User: The target is a DUF1820 family protein from Pseudomonadota.

Target sequence: MSADDAIYRVQFKTEQHYYDLYVRHVFPADMAGFICLEGFLFHEETQVLIDPRVEKLTAEFGDVSTAFVPYHQIIRIDKVERQGESRIQNAPSSGNPKIKPFPPVL

Starting minibinder: SNPNSFTAQIHRMMRQKWVEPDPDEFRRQLRRMKRDNPGYFREQARGQLRDLAEFIAEARAEGDAEAVARLERQRRVIEEVVAEPN

A model of the two together, with the target as the first chain:
């Protein structure tokens, strides 16, 4: 398998959510303290979504070519042989979930 | 653990890439974030300071004085913006 076929499982946490996602590329961002995630892999069976929380997250990342994640939010990154099911776990509701990453360029 | 693992490679790259851009530009970006979203700013600042503390400790253990100085400059900019009045 070439490096172009690599799959990475990325787990990271915000105050409101735990994310468990699969991507093709992981590398440091040009902005200090951020990591880039590219090539999001959503399993087609899990893309038949009834859960609004999963649907909302998929909409957030489904059109994203590059996501910038603060490195301090990363729990672990694994190179894996197969894509698994992307998952979202919510913390108990504590506030407004409208928190967005600040832009990498101003 | 395996020093050549992908996780270890990313960790080393993150430490090396924590070379700040222009400090004034970084300061402006932090101030904008603090103004526009103070709760998010506080969380990001705490997380980045924790990462920098770990990277500084590692660089000191390796005797890399240049990396220590570079990382401490970044830490200081973050601490300054945290301390500024709202």
């Amino acid at each position: 398998m070439s490096a172009d076929d690599a799959i990475y499982r990325v787990q990271f946490k915000t105050e409101q959510h735990y994310y468990d996602l699969y991507v093709r590329h992981v590398f440091p961002a040009d902005m200090a303290g951020f990591i880039c995630l590219e090539g999001f892999l959503f399993h087609e069976e899990t893309q038949v979504l009834i859960d609004p929380r999963v649907e909302k997250l998929t909409a957030e990342f489904g059109d994203v070519s590059t996501a910038f994640v603060p490195y301090h939010q990363i729990i672990r990154i694994d190179k894996v042989e197969r894509q698994g099911e992307s998952r979202i776990q919510n913390a108990p509701s504590s506030g407004n979930p409208k928190i967005k990453p600040f832009p990498p360029v101003l | 653990s395996n020093p050549n693992s992908f996780t270890a490679q990313i960790h080393r790259m993150m430490r090396q890439k924590w070379v700040e851009p222009d400090p004034d530009e970084f300061r402006r970006q932090l101030r904008r974030m603090k103004r526009d979203n103070p709760g998010y700013f506080r969380e990001q600042a705490r997380g980045q300071l924790r990462d920098l503390a770990e990277f500084i400790a590692e660089a000191r253990a390796e005797g890399d004085a240049e990396a220590v100085a570079r990382l401490e400059r970044q830490r200081r900019v973050i601490e300054e913006v945290v301390a500024e009045p709202n």

Expert: Nothing here has been tested at the bench, so all structures and effects on binding are a model's predictions.

User: What does M14A do in the binder's first helix?

Expert: Predicted binding is greatly reduced. M14 lies against the target's P28, G33, F34 and Y71, and with alanine the complex can no longer be modelled reliably. A methyl group probably leaves too much of this largely nonpolar patch unfilled. The starting design remains the incumbent.

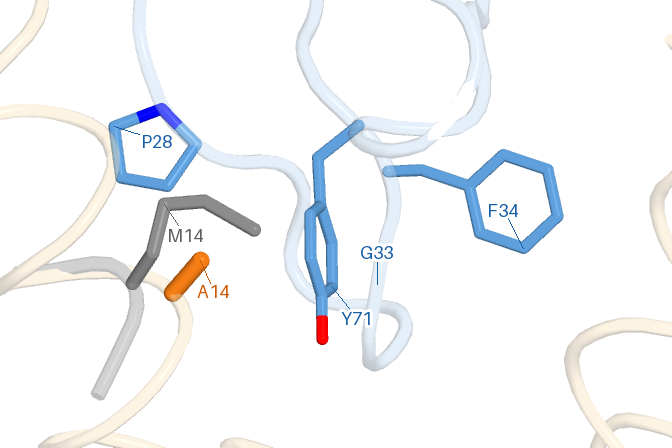
M14A beside the target's P28, G33, F34 and Y71, with the old side chain gray, the new one orange and target residues blue. Throughout, dashed lines are the polar contacts of just the one model drawn; the text goes by what most predictions agree on, which may be fewer bonds.

User: What about R50L with D51M, in the third helix?

Expert: This variant ranks worse and is dropped. Both original residues hydrogen-bond to the backbone of the target's H72, and D51 also rests against that residue. Leucine and methionine side chains cannot replace those bonds, which may be the cost, but the variant's placement is uncertain and neither mutation is isolated.

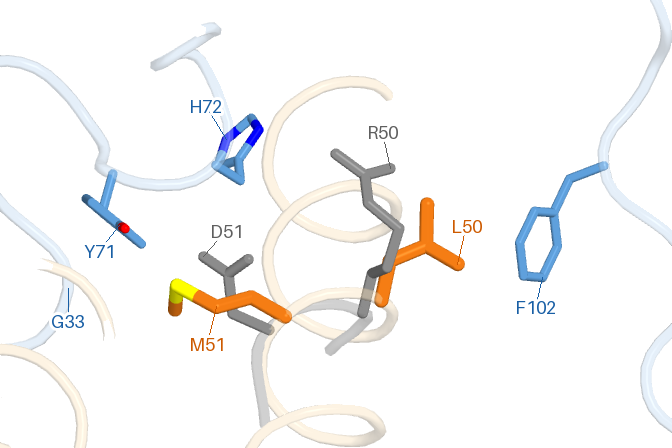
R50L and D51M with the target's G33, Y71, H72 and F102.

User: And M13D with D51Y?

Expert: The modelled interaction gets much weaker, so the incumbent stays. Originally, M13 in the first helix touches the target's P28, and D51 engages H72. No dependable binding arrangement emerges for the variant. Aspartate is poor at supporting helices and tyrosine may crowd H72, so either could be responsible.

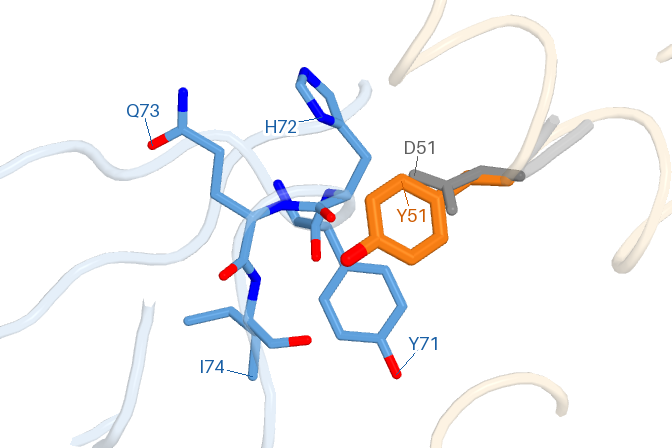
D51Y near the target's Y71, H72, Q73 and I74, with the variant laid onto the earlier design's pose.

User: How does M13Q fare alone?

Expert: It is predicted to be neutral and is not kept. Glutamine meets the target's P28 as methionine does, suggesting that this contact tolerates a polar side chain. The salt bridge from binder K17 to target D30 disappears at no apparent cost.

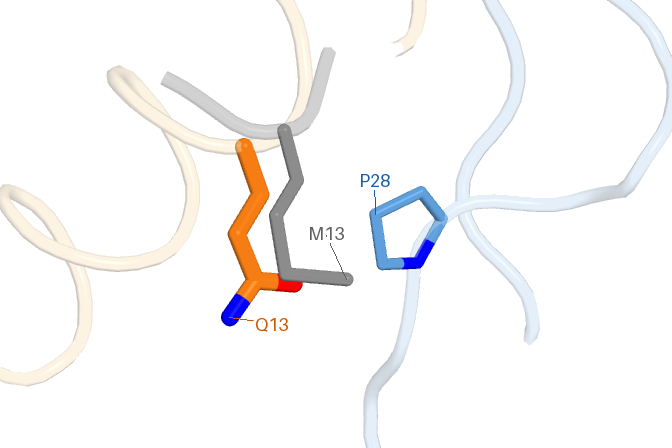
M13Q next to the target's P28.

User: What happens with N37D and Q44V?

Expert: The variant is predicted to bind far more tightly and becomes the incumbent. N37, in a binder loop, has no lasting target contact, whereas D37 forms a salt bridge with the target's K100. In the third helix, Q44 touches target P70 and hydrogen-bonds to H72; valine gives up that bond and lies against F34 and P70.

Elsewhere, binder M33 reaches target F34 and binder Q48 bonds to the backbone of target A32, while K17 loses its salt bridge. Both charge pairing and nonpolar packing plausibly help, but their shares cannot be separated.

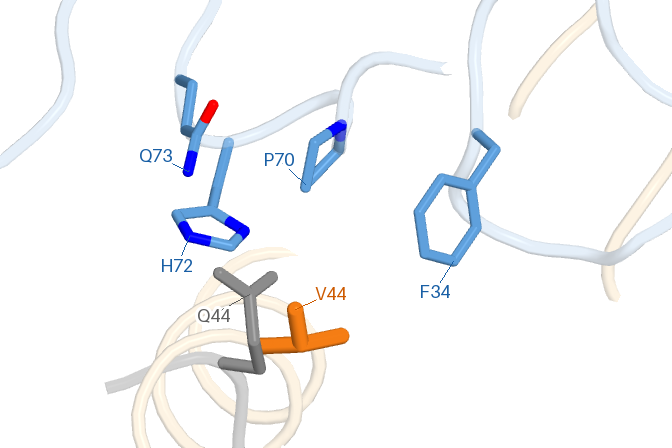
Q44V among the target's F34, P70, H72 and Q73.

User: What does K17F do in the first helix?

Expert: Predicted binding is reduced, and K17 stays. Lysine touches the target's P28, while phenylalanine spreads over P28, A29, D30 and A32. Binder I10 and F26 also gain packing, so the contacts do not explain the decline. Possibly a nonpolar ring suits the acidic D30 less well than lysine does.

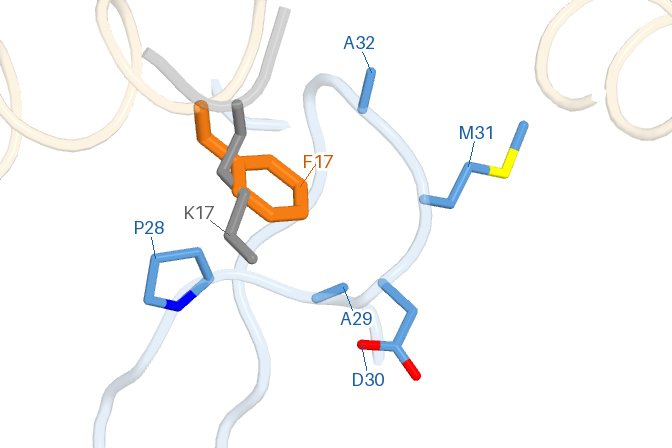
K17F along the target loop from P28 to A32.

User: And F6W together with Y40I?

Expert: The pair is predicted to be deleterious and is discarded. In the first helix, F6 sits on the target's Y8, V26 and I77; tryptophan keeps Y8 but trades the others for K79. In the third, isoleucine touches target K100 just as Y40 does. Binder D51 also loses its hold on target H72, and M33 leaves target F34. The larger ring may seat the binder differently, though Y40I could contribute.

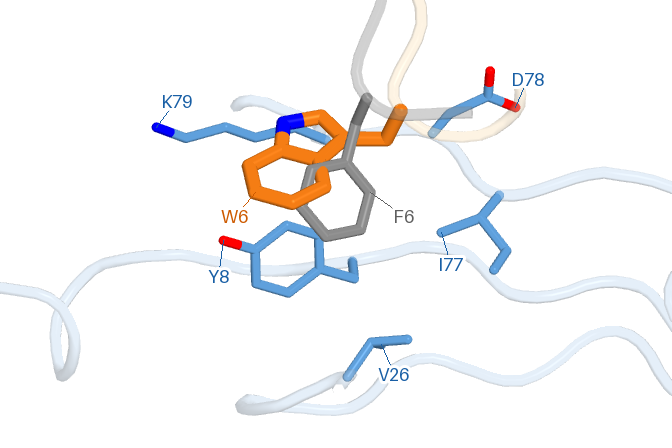
F6W with the target's Y8, V26, I77, D78 and K79.

User: What about M13E?

Expert: Predicted binding is essentially unchanged, so M13 is retained. Glutamate still rests on the target's P28, presumably through the carbon portion of its side chain. Even a negative charge appears acceptable here.

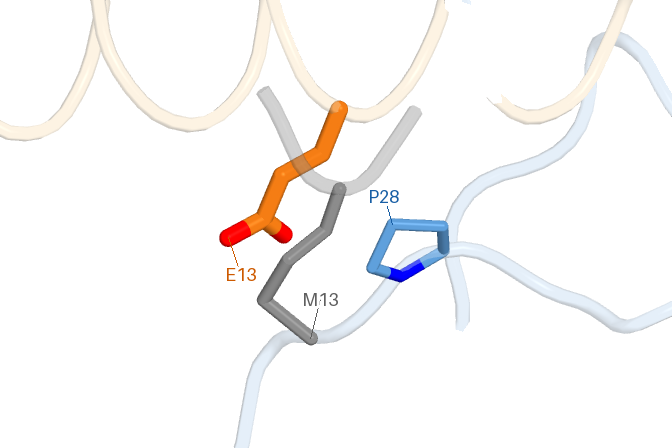
M13E beside the target's P28.

User: How do D37E and G47S fare together?

Expert: The modelled interaction gets weaker, and neither is adopted. Glutamate keeps the charge of D37 but loses the salt bridge to the target's K100. In the third helix, G47 only grazes target H72, while serine hydrogen-bonds to it. Binder H11 and R50 gain packing, but M33 loses target F34. The bridge may need aspartate's shorter reach, although serine could also be disruptive.

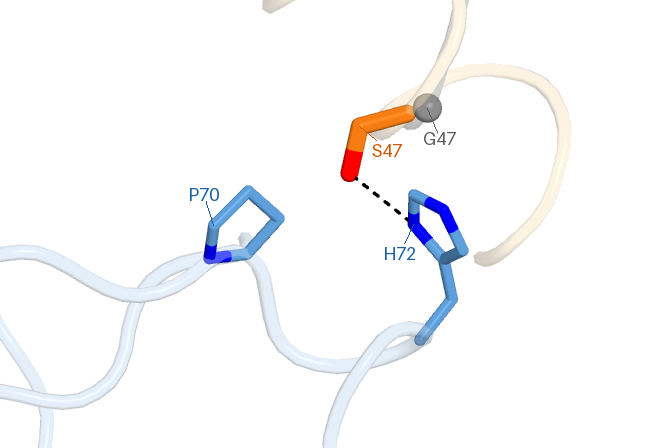
G47S near the target's P70 and H72, with the old binder laid onto the new pose.

User: What is the effect of V44Y with R50K?

Expert: This variant ranks far worse and is set aside. Tyrosine keeps valine's contact with the target's F34, loses P70 and hydrogen-bonds to the backbone of A32. R50 only brushes target H72 in the incumbent, and lysine finds no stable partner. In the second helix, binder Q29 and M33 lose target M31 and F34, respectively. Tyrosine's bulk may push that helix away, but this pair alone cannot establish it.

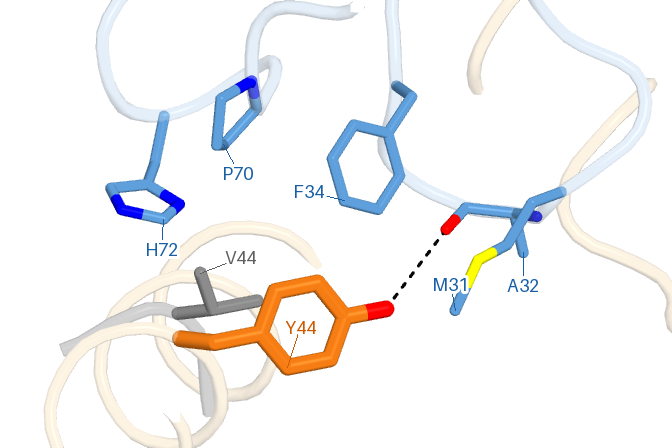
V44Y amid the target's M31, A32, F34, P70 and H72.

User: And R50Y by itself?

Expert: It ranks about the same, leaving the incumbent in place. Arginine's faint contact with the target's H72 gives way to no consistent contact. Position 50 seems to contribute little in this design, which points toward V44Y as the likelier problem in the previous variant.

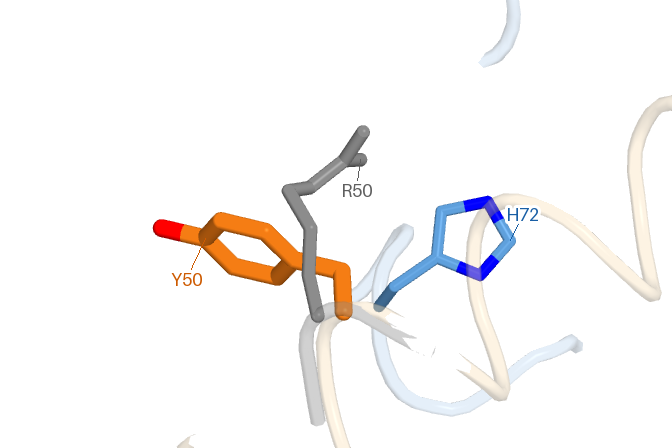
R50Y and the target's H72.

User: What about F6L with M13V?

Expert: Together they are predicted to be neutral and are not carried forward. Leucine keeps the target's Y8 and I77 but loses V26, while valine takes over methionine's contact with P28. Binder I10 gains target I77, and binder R46 forms a salt bridge with target E15, without net benefit. An aromatic ring appears dispensable at position 6.

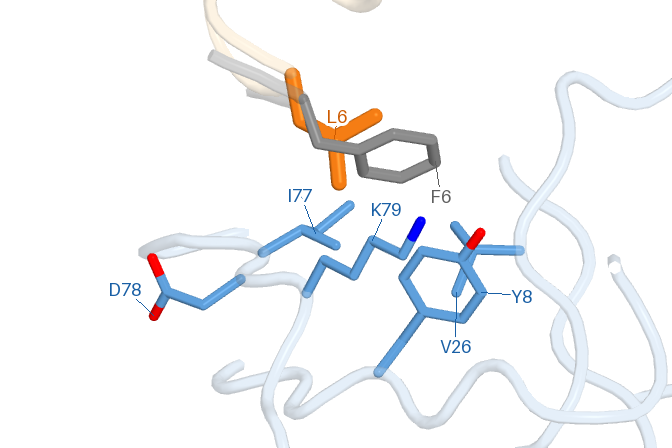
F6L with the target's Y8, V26, I77, D78 and K79.

User: What does P21A do, in the loop after the first helix?

Expert: Predicted binding is improved, making this the new incumbent. Proline and alanine both just skim the target's A32, so the local contact does not explain it. The difference appears at binder I10, which gains packing against target I35, Y71 and I77. Freeing the loop from proline's ring may let the first helix settle more closely.

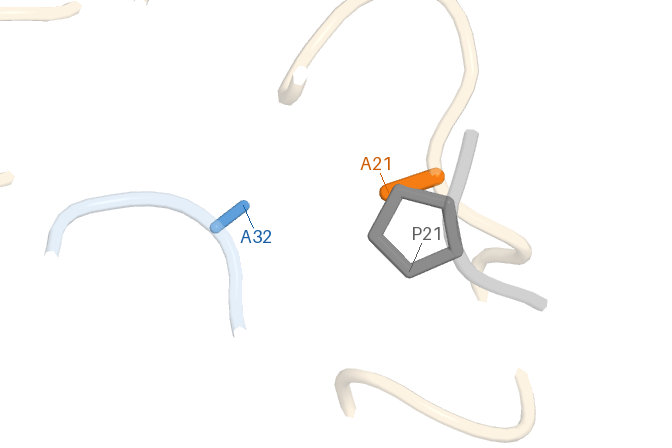
P21A near the target's A32.

User: And F6P with W18F?

Expert: This variant is predicted to bind more tightly and takes over as incumbent. P6 keeps the target's Y8 and I77, gives up V26 and adds D78 and K79. At the helix's other end, F18 covers target A32 and G33 as tryptophan does. Proline is often comfortable at the start of a helix, and a smaller ring may fit the target loop better, but the gain belongs to the pair.

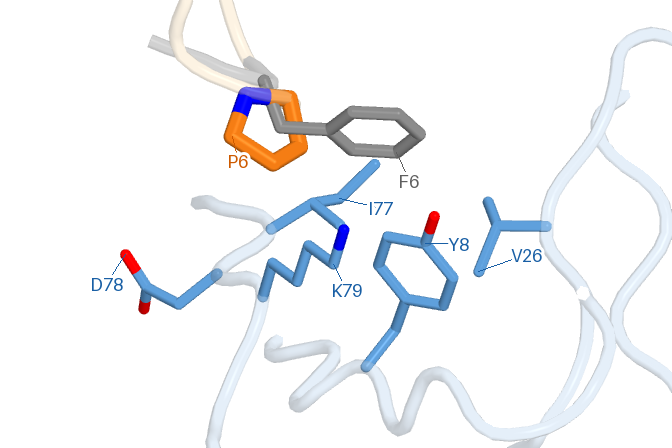
F6P against the target's Y8, V26, I77, D78 and K79.

User: How about I10L with F55Y?

Expert: The variant is predicted to bind more weakly and is not kept. I10 nestles among the target's V26, I35, Y71 and I77; leucine loses V26 and I77 and picks up P28. In the third helix, F55 lies against target Y71, which the new tyrosine scarcely reaches. Binder H11 also loses its hydrogen bond to Y71, and D51 its packing there. Altered branching or the added hydroxyl could each disturb the fit around Y71.

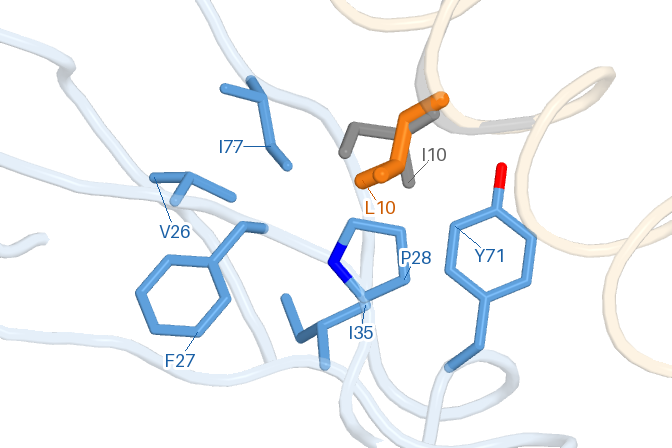
I10L among the target's V26, F27, P28, I35, Y71 and I77.

User: What happens with M14I?

Expert: Predicted binding is about the same, and methionine stays. In the incumbent, M14 contacts the target's G33, F34, I35 and Y71; isoleucine exchanges F34 for P28 and keeps the rest. Set beside the alanine result, this suggests that nonpolar bulk matters more here than exact shape.

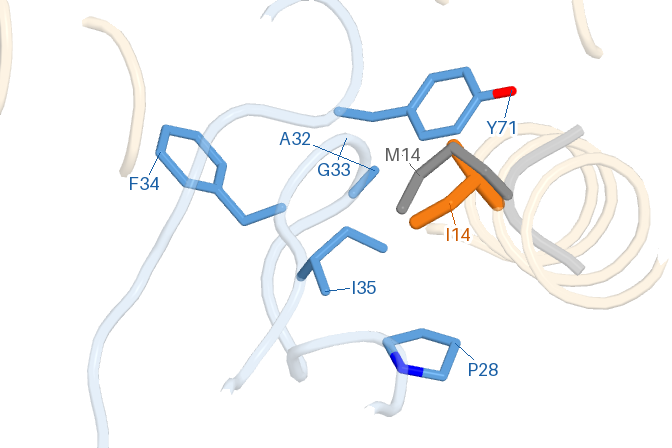
M14I with the target's P28, A32, G33, F34, I35 and Y71.

User: And R46K, in the third helix?

Expert: The modelled interaction is essentially unchanged, so the incumbent stands. Arginine is only marginally in contact with the target's E15, and lysine makes no persistent contact. There seems to be little here to lose.

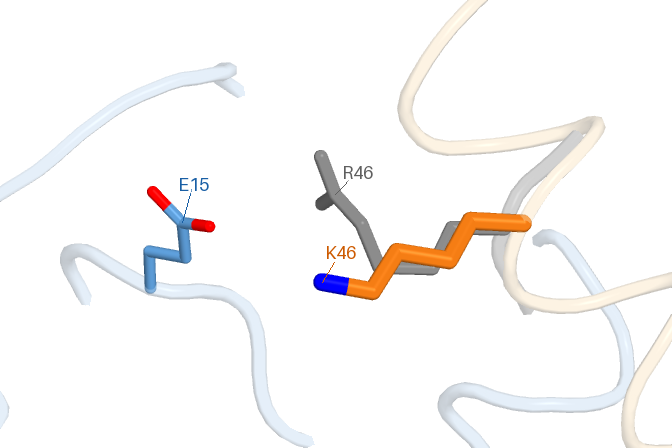
R46K near the target's E15.

User: What do Y40L and V44Q do together?

Expert: They are predicted to be neutral, and neither is adopted. Y40 rests on the target's K100, whereas leucine merely grazes K98. Glutamine keeps valine's contact with target F34 and restores the hydrogen bond to H72. Binder K17 gains target A32, while binder F26 loses M31 and A32. Valine thus seems nonessential, hinting that D37 matters in the earlier gain, though the two mutations here could offset each other.

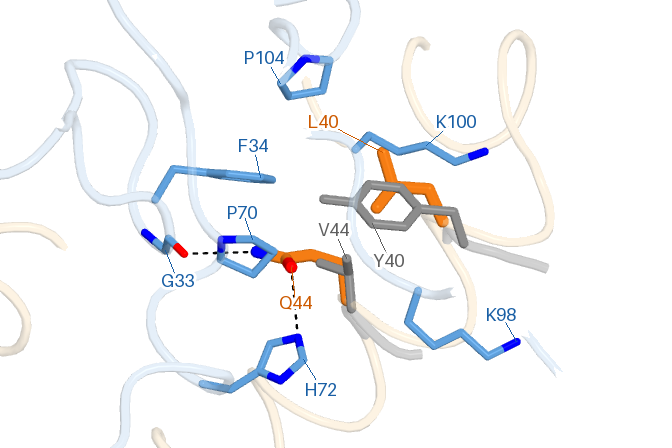
Y40L and V44Q with the target's G33, F34, P70, H72, K98, K100 and P104.

User: Which design is best overall, and what does this target want?

Expert: The best carries F6P, W18F, P21A, N37D and Q44V. It ranks far better than the start, with a confidently predicted interface.

Final sequence: SNPNSPTAQIHRMMRQKFVEADPDEFRRQLRRMKRDDPGYFREVARGQLRDLAEFIAEARAEGDAEAVARLERQRRVIEEVVAEPN

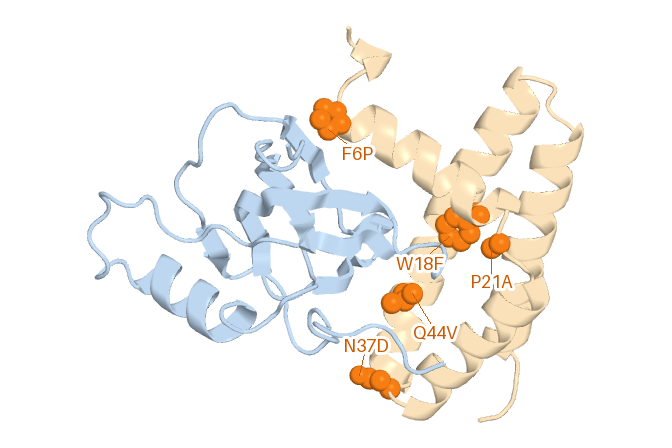
The whole final complex, with the target pale blue, the binder pale orange and side chains that differ from the start as orange spheres.

The predictions favor a nonpolar core on the binder's first helix: isoleucine at 10 against the target's V26, I35, Y71 and I77, and methionine or isoleucine at 14. Binder P6 and F18, favored as a pair, flank that core, with alanine preferred to proline at 21. Binder T7 and H11 hydrogen-bond to the target's I77 backbone and Y71, and the second helix covers target M31 and P104 to L106, though those binder positions are untested.

Beyond that, the favored arrangement has aspartate at 37 facing target K100, valine or glutamine at 44 against target F34, and D51 and F55 beside target Y71. Binder positions 13, 46 and 50 tolerate some substitution.

The predictions argue against alanine at 14 and phenylalanine at 17. From paired mutations, they also caution against large rings at 44 or 51, tryptophan at 6, lengthening D37 and disturbing the fit around target Y71. Extra contacts alone do not reliably improve predicted binding.